Scientist: The target is an RNase H type-1 domain-containing protein from Lactobacillales, or possibly one domain of it, and the binder is a nanobody.

Target sequence: MLTIHVDASTKGNPGPSGGGFVLSGETLHIQQAFALNGDLTNHQAEFASLLYTLEYLIAHNLTDKTIMIYTDSKILAQTIEKDYAKNSEYQKYLLEIKEKLQMFLLIFINWIPEAKNKGADHLARQGLSKRLKQV

Starting nanobody: EVQLVESGGGLVQAGGFLRLSCELRGSTFSNLPVAWFRQAPGKEREFVAGMNRYGGSAEFVKGRFTISRDNAKSTVYLQMSSLKPEDTAIYFCARSRVPFDDDPPDDSGYWGRGTQVTVSS

Co-folded model of the target and the binder:
Amino acid sequence: MLTIHVDASTKGNPGPSGGGFVLSGETLHIQQAFALNGDLTNHQAEFASLLYTLEYLIAHNLTDKTIMIYTDSKILAQTIEKDYAKNSEYQKYLLEIKEKLQMFLLIFINWIPEAKNKGADHLARQGLSKRLKQV
Amino acid sequence: EVQLVESGGGLVQAGGFLRLSCELRGSTFSNLPVAWFRQAPGKEREFVAGMNRYGGSAEFVKGRFTISRDNAKSTVYLQMSSLKPEDTAIYFCARSRVPFDDDPPDDSGYWGRGTQVTVSS
Repeated sequence: MLTIHVDASTKGNPGPSGGGFVLSGETLHIQQAFALNGDLTNHQAEFASLLYTLEYLIAHNLTDKTIMIYTDSKILAQTIEKDYAKNSEYQKYLLEIKEKLQMFLLIFINWIPEAKNKGADHLARQGLSKRLKQV
Repeated sequence: EVQLVESGGGLVQAGGFLRLSCELRGSTFSNLPVAWFRQAPGKEREFVAGMNRYGGSAEFVKGRFTISRDNAKSTVYLQMSSLKPEDTAIYFCARSRVPFDDDPPDDSGYWGRGTQVTVSS
């Protein structure tokens, strides 16, 4: 079983954004900090960071695992749980996320308080710093 | 308001079978991902089996336990066969932790209370 904490960080709302994740389990420990494209709202950045994380897992052949994703974004977790978004921007992300989720053997998206997501938050801020250096 | 209710546990002889049920009460979201965990005395909870929204499933105890779903009844089943004394544990069902306004503030909406399975030799 793999546990992955995901977060995002944005300068402004909307603005330049970064993401990060911490993966642990089955003797693995992986930390990633990454820039996100475009100017995103706080909520869009959370969706984009999860999408990047899912793409990373697919590219590294980690889809045959039981995976527990943790996010501090209620909007993200609720949108996936409902399998519906009224907001057209969230719906675009939801469709891409759903396509990726179908490639996994078993994956759960869970919400946690921000206070319990500090490792991913730190990486997301590093991702934002990388994004800001591109400008 | 969402509640998970396990049933079907009990005492069974080695080589026997049981079917556990997990009913999701009060949910408007059918097709939720659901997992079974077990906890033996003095051990941590371990993953047993799970089923995602899209029909994919994973079993940690391969070849002996099968997970299935009846969305019309909002129920997930764990079919247990070829039971061994080492399968003795409390079995819990769980769902993704996603808070909504009417959910309880504790874990009672995300985990069931558990059902005891005891396998005698």

Where is the site?

Colleague: It spans a helical stretch around target K74 to E81 and a strand from L106 to W111. Numbering is sequential along each chain, with no antibody scheme. Every structure and outcome here is computed, and none is confirmed by experiment.

Scientist: The first step makes V34->T in the binder's CDR1 and G56->Q in CDR2. The old residues only graze target F108 and L105, respectively. What happens to predicted affinity?

Colleague: It rises, and both changes enter the parent sequence. T34 still grazes F108, while Q56 hydrogen-bonds to the backbone of target F104. Other contacts rearrange: binder F47 trades target L106 for M68, and binder R95 loses its salt bridge to target E81. The new backbone bond may help, but this step cannot separate the changes.

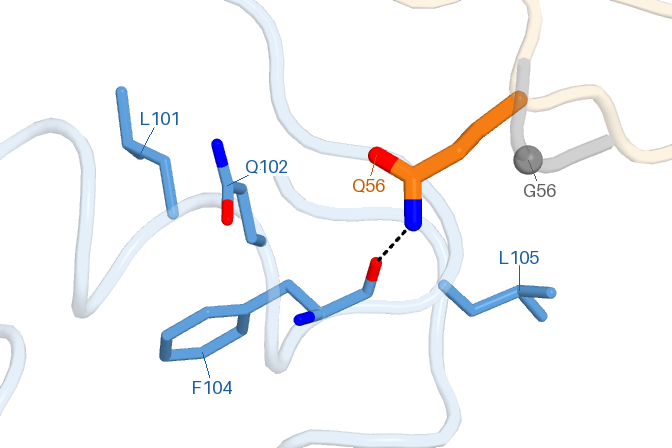
G56->Q near target L101, Q102, F104 and L105, with the old side chain gray, the new one orange and target residues blue. Dashes in these pictures mark polar contacts in a single prediction; a bond that most other predictions lack is treated as absent in the text.

Scientist: Binder G50 in CDR2 lightly touches target L106 and F108. Does G50->N reduce affinity?

Colleague: Yes, predicted affinity drops sharply, and the nanobody has no reliable placement. There may be too little room for a side chain against this hydrophobic strand.

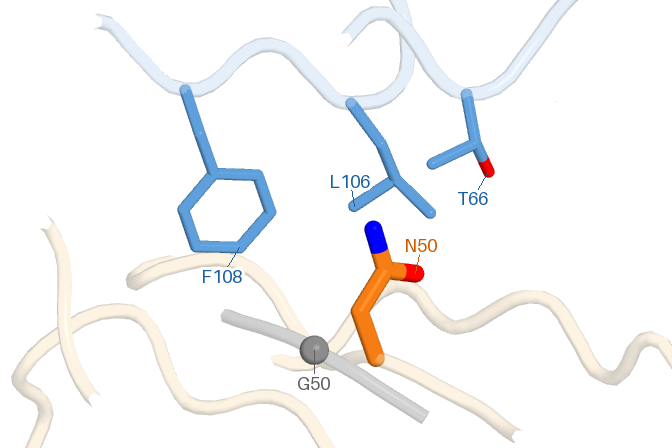
G50->N beside target T66, L106 and F108.

Scientist: Binder L32 brushes target E81, and binder A58 rests on target L105 and L106. True or false: with L32->E and A58->M, it binds less well than the parent sequence.

Colleague: True, it is predicted to bind far less well, with an uncertain pose. Glutamate could repel E81, or methionine could crowd the leucines.

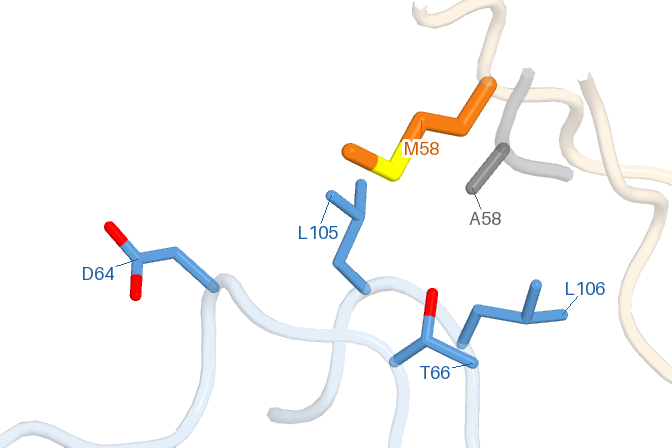
A58->M beside target T66, L105 and L106.

Scientist: Binder P99 in CDR3 lies against target K74 and W111, and its backbone hydrogen-bonds to target Q78. What is predicted for binding with P99->Y?

Colleague: Decline. It is a large one, and no dependable pose emerges. Proline restricts the backbone, so it may hold a turn that the bulkier, more flexible tyrosine cannot.

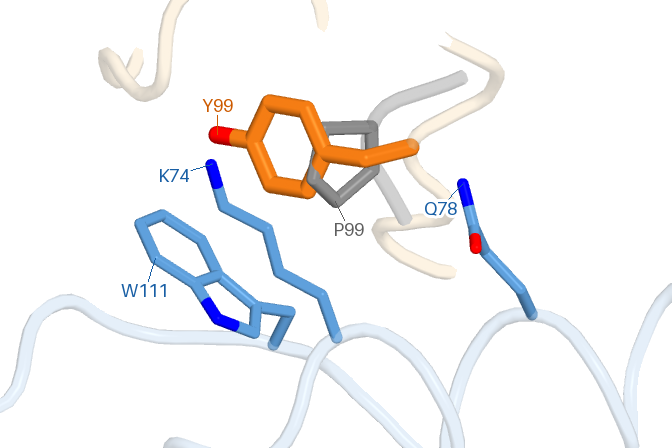
P99->Y beside target K74, Q78 and W111.

Scientist: Next come G50->Y and R97->L. G50 sits by target L106 and F108, while R97 leans on target N110 and hydrogen-bonds with it and the W111 backbone. Is binding diminished?

Colleague: Yes, predicted binding is greatly diminished, and the pose is unresolved. Tyrosine may not fit at position 50, and leucine has no side-chain hydrogen bond to offer. Either could be responsible.

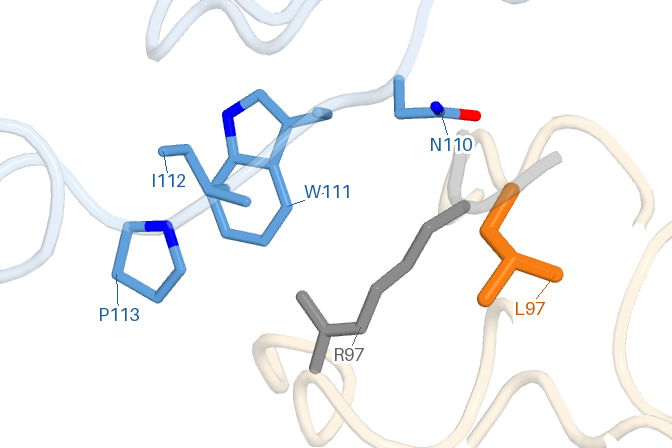
R97->L beside target N110, W111, I112 and P113.

Scientist: Good or bad for binding: G50->A with P99->H, replacing the glycine near target F108 and the proline against target K74 and W111?

Colleague: Very bad, by prediction, with no trustworthy placement. Both positions have already fared poorly when changed alone, so this doesn't show whether alanine's methyl group is itself too much.

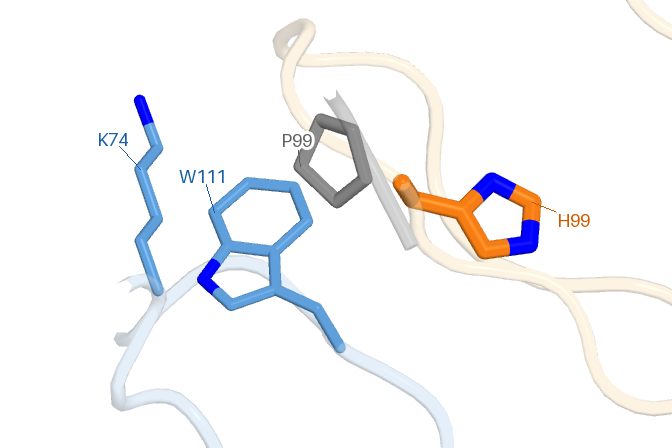
P99->H beside target K74 and W111.

Scientist: Binder N52 rests on target L106, and binder S96 skims target E81 and F108 to N110. How does predicted affinity respond to N52->Y with S96->L?

Colleague: It falls steeply, and the binding geometry is unclear. A large ring at position 52 might crowd the strand, but there are no reliable contacts to explain the loss.

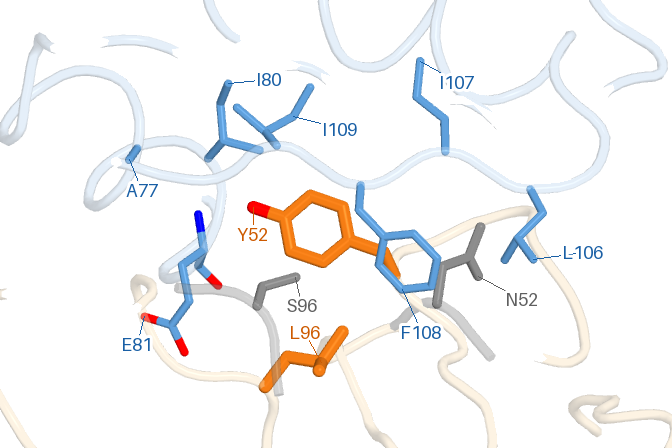
N52->Y and S96->L near target E81 and L106 to I109.

Scientist: Does S96->Y alone reduce affinity? It replaces that same serine, loosely neighboring target E81 and F108 to N110.

Colleague: No, predicted affinity increases, and Y96 joins the parent sequence. Its ring settles against target M68, F108 and N110, probably filling space that serine leaves empty. Binder F37 also reaches target M1, binder N52 bonds to the target I107 backbone, and binder R53 swaps a bond to the target E81 backbone for a salt bridge.

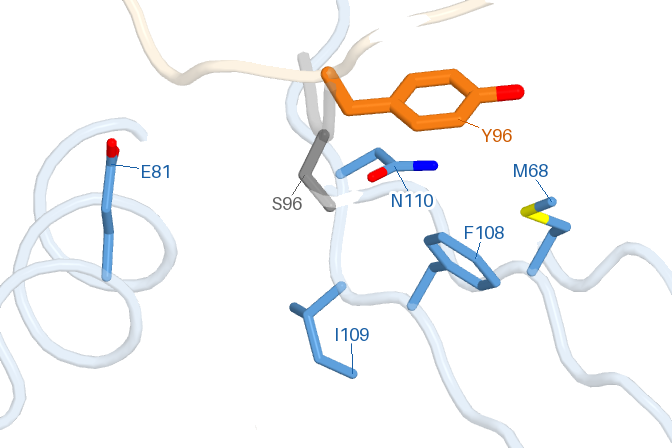
S96->Y among target M68, E81, F108 and N110.

Scientist: Binder Q56 now hydrogen-bonds to the backbone of target L101, F104 and I107 and lies along L105 and L106. Binder D107 grazes target W111. True or false: Q56->R with D107->Y weakens binding.

Colleague: True, modelled binding is weaker. R56 keeps only the F104 bond, Y107 merely brushes target W111 and P113, and binder Y96 loses its packing on target F108. Arginine probably fits the backbone site less well than glutamine, though Y107 may contribute.

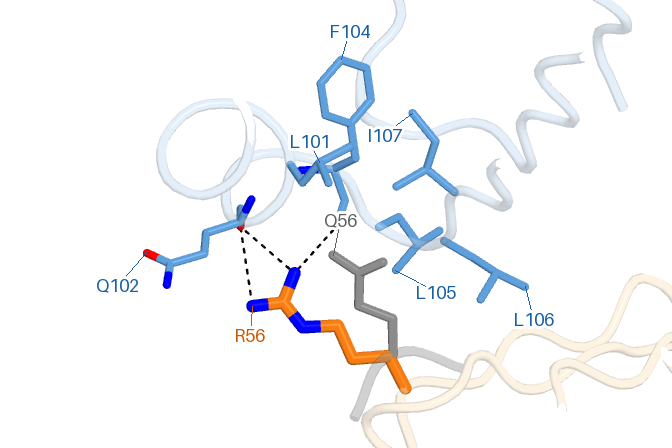
Q56->R beside target L101, F104, L105 and I107.

Scientist: Binder R53 pairs with target E81, and binder Y96 covers target M68, F108 and N110. What verdict describes the predicted effect of R53->Q with Y96->D?

Colleague: Decline. The drop is large and the pose shifts. Q53 bonds to the target I80 backbone, D96 sits near the like charge of E81, and binder V98 loses its packing on the helix. Repulsion, the missing ring and the lost salt bridge could all matter.

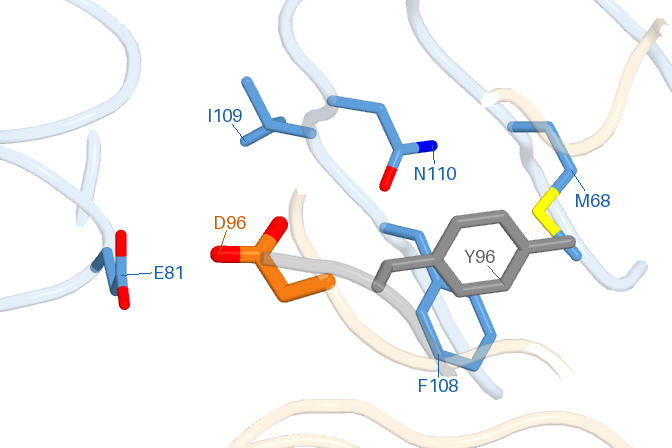
Y96->D among target M68, E81, F108 and N110.

Scientist: Q56->G restores the starting glycine in place of the side chain bonded to target L101, F104 and I107. Is binding diminished?

Colleague: Yes, severely in the prediction, which finds no settled pose. Since T34 stays, this isolates Q56 as important to the parent sequence, probably as an anchor for CDR2.

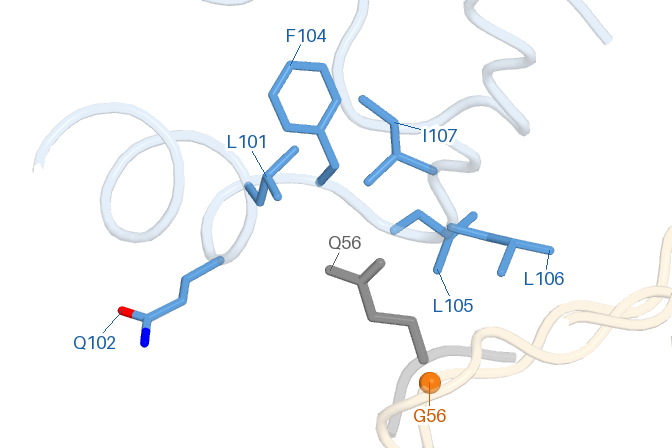
Q56->G laid onto the earlier design's pose, beside target L101, F104 and I107.

Scientist: Binder D106 has only glancing contact with target W111 and P113. Is D106->E good or bad for binding?

Colleague: Neither. Predicted binding is about the same, and the parent sequence stays. E106 is just as peripheral and keeps the charge, which probably explains the tolerance.

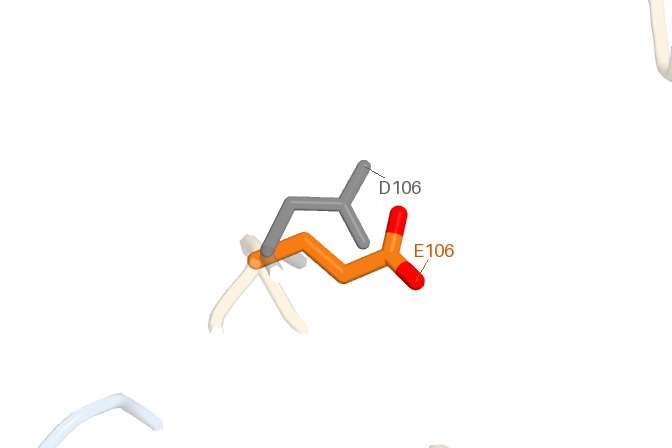
D106->E, with no target residue close enough to be drawn.

Scientist: Binder V98 nestles among target A77, Q78, E81 and W111, its backbone bonding to E81, and binder G50 still borders target L106 and F108. What do G50->A and V98->E do to predicted affinity?

Colleague: It falls a long way, leaving no credible pose. Glutamate would bring negative charge into a snug spot beside E81, though the alanine may also hurt.

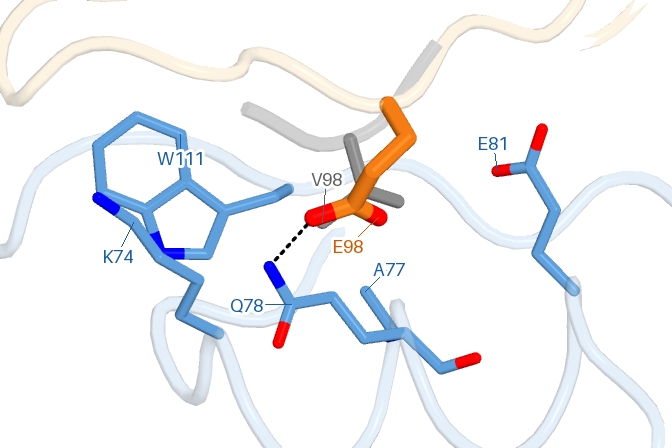
V98->E among target A77, Q78, E81 and W111.

Scientist: Does Q56->L reduce affinity? The glutamine both bonds to the target backbone and lies on target L105 and L106.

Colleague: Yes, expected affinity decreases greatly. L56 only skims target F104 to L106, and the salt bridge from binder R53 to target E81 disappears. Leucine has similar bulk but no amide, which suggests that hydrogen bonding matters here despite the hydrophobic neighbors.

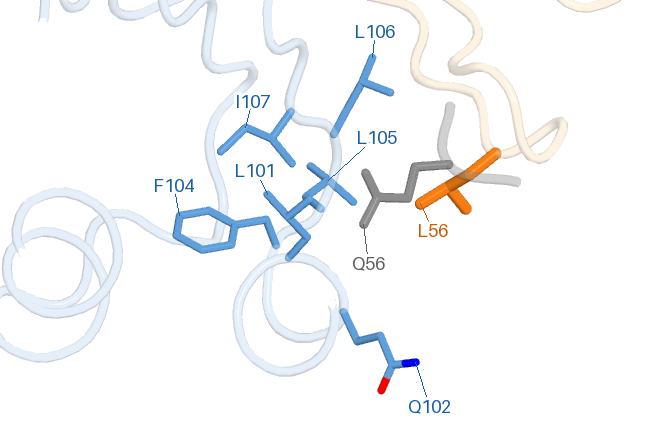
Q56->L beside target L101 and F104 to I107.

Scientist: Binder D101 scarcely reaches target Q78, and binder S108 brushes target W111. True or false: D101->W with S108->L binds less well than the parent sequence.

Colleague: True, far less well by prediction, and its placement is uncertain. Such light contacts don't explain that. Perhaps the larger hydrophobic side chains alter the shape of CDR3.

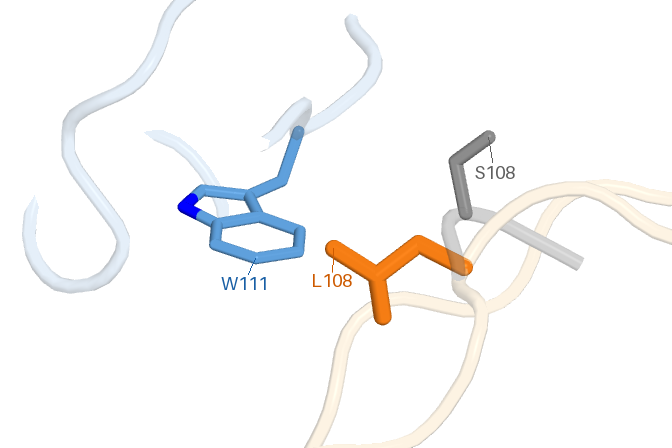
S108->L beside target W111.

Scientist: V98->G removes the side chain seated among target A77, Q78, E81 and W111. What is the predicted consequence?

Colleague: Decline. The loss is large, with G98 only grazing E81. Binder P99 gains packing on A77 and Q78, but apparently cannot replace the way valine fills the space between helix and strand.

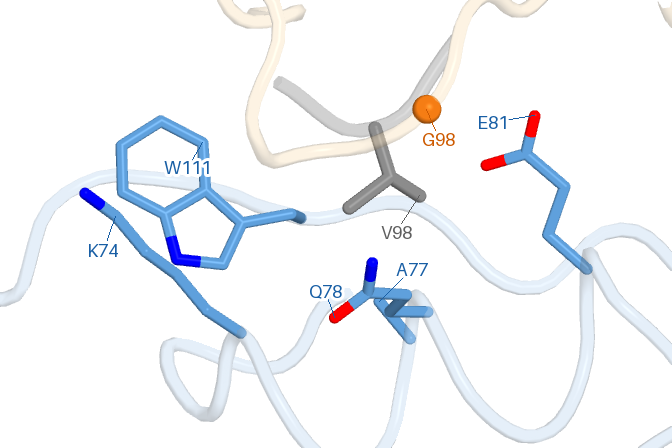
V98->G among target A77, Q78, E81 and W111.

Scientist: Take G50->P with D106->E. The glycine lightly contacts target L106 and F108, and the aspartate target W111 and P113. Is binding diminished?

Colleague: Yes, computed binding is much diminished, with no convincing pose. D106->E alone is about neutral, so proline is the likely cause, through crowding or backbone strain.

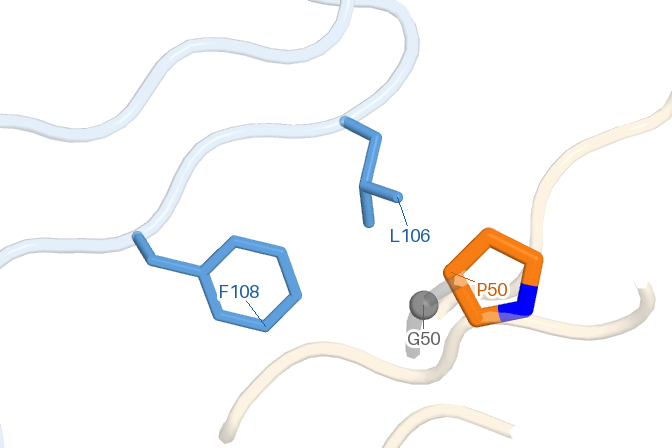
G50->P beside target L106 and F108.

Scientist: Which design comes out best overall?

Colleague: The one carrying V34->T, G56->Q and S96->Y. It is predicted to bind far better than the start, with a confidently modelled interface.

Final nanobody: EVQLVESGGGLVQAGGFLRLSCELRGSTFSNLPTAWFRQAPGKEREFVAGMNRYGQSAEFVKGRFTISRDNAKSTVYLQMSSLKPEDTAIYFCARYRVPFDDDPPDDSGYWGRGTQVTVSS

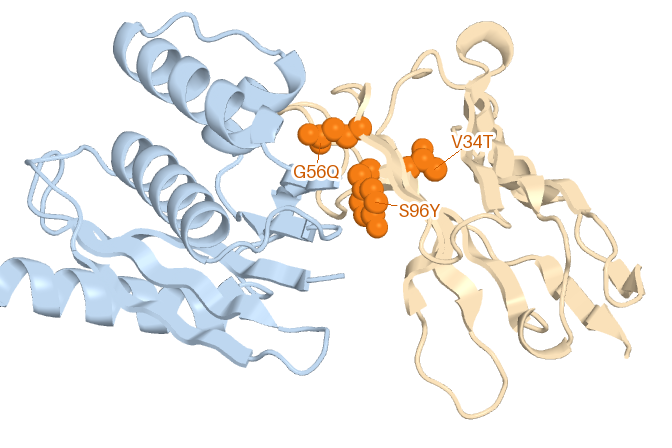
The whole final complex, with the target pale blue, the binder pale orange and side chains that differ from the start as orange spheres.

Scientist: So what does this target want from a binder?

Colleague: The predictions favor glutamine at binder position 56 to hydrogen-bond with the target backbone, tyrosine at 96 to cover target M68, F108 and N110, and compact valine and proline at 98 and 99 between the helix and target W111. Binder F47 and A58 add hydrophobic packing, and binder R53 offers a positive charge to target E81, though no step isolates these residues or T34.

They also favor keeping glycine at binder position 50, where every variant with a replacement fares much worse, although only asparagine appears alone. They argue against losing the amide at 56, removing the side chain at 98 or putting an aromatic ring at 99. More tentatively, since the evidence comes from paired changes, they disfavor acidic side chains near target E81.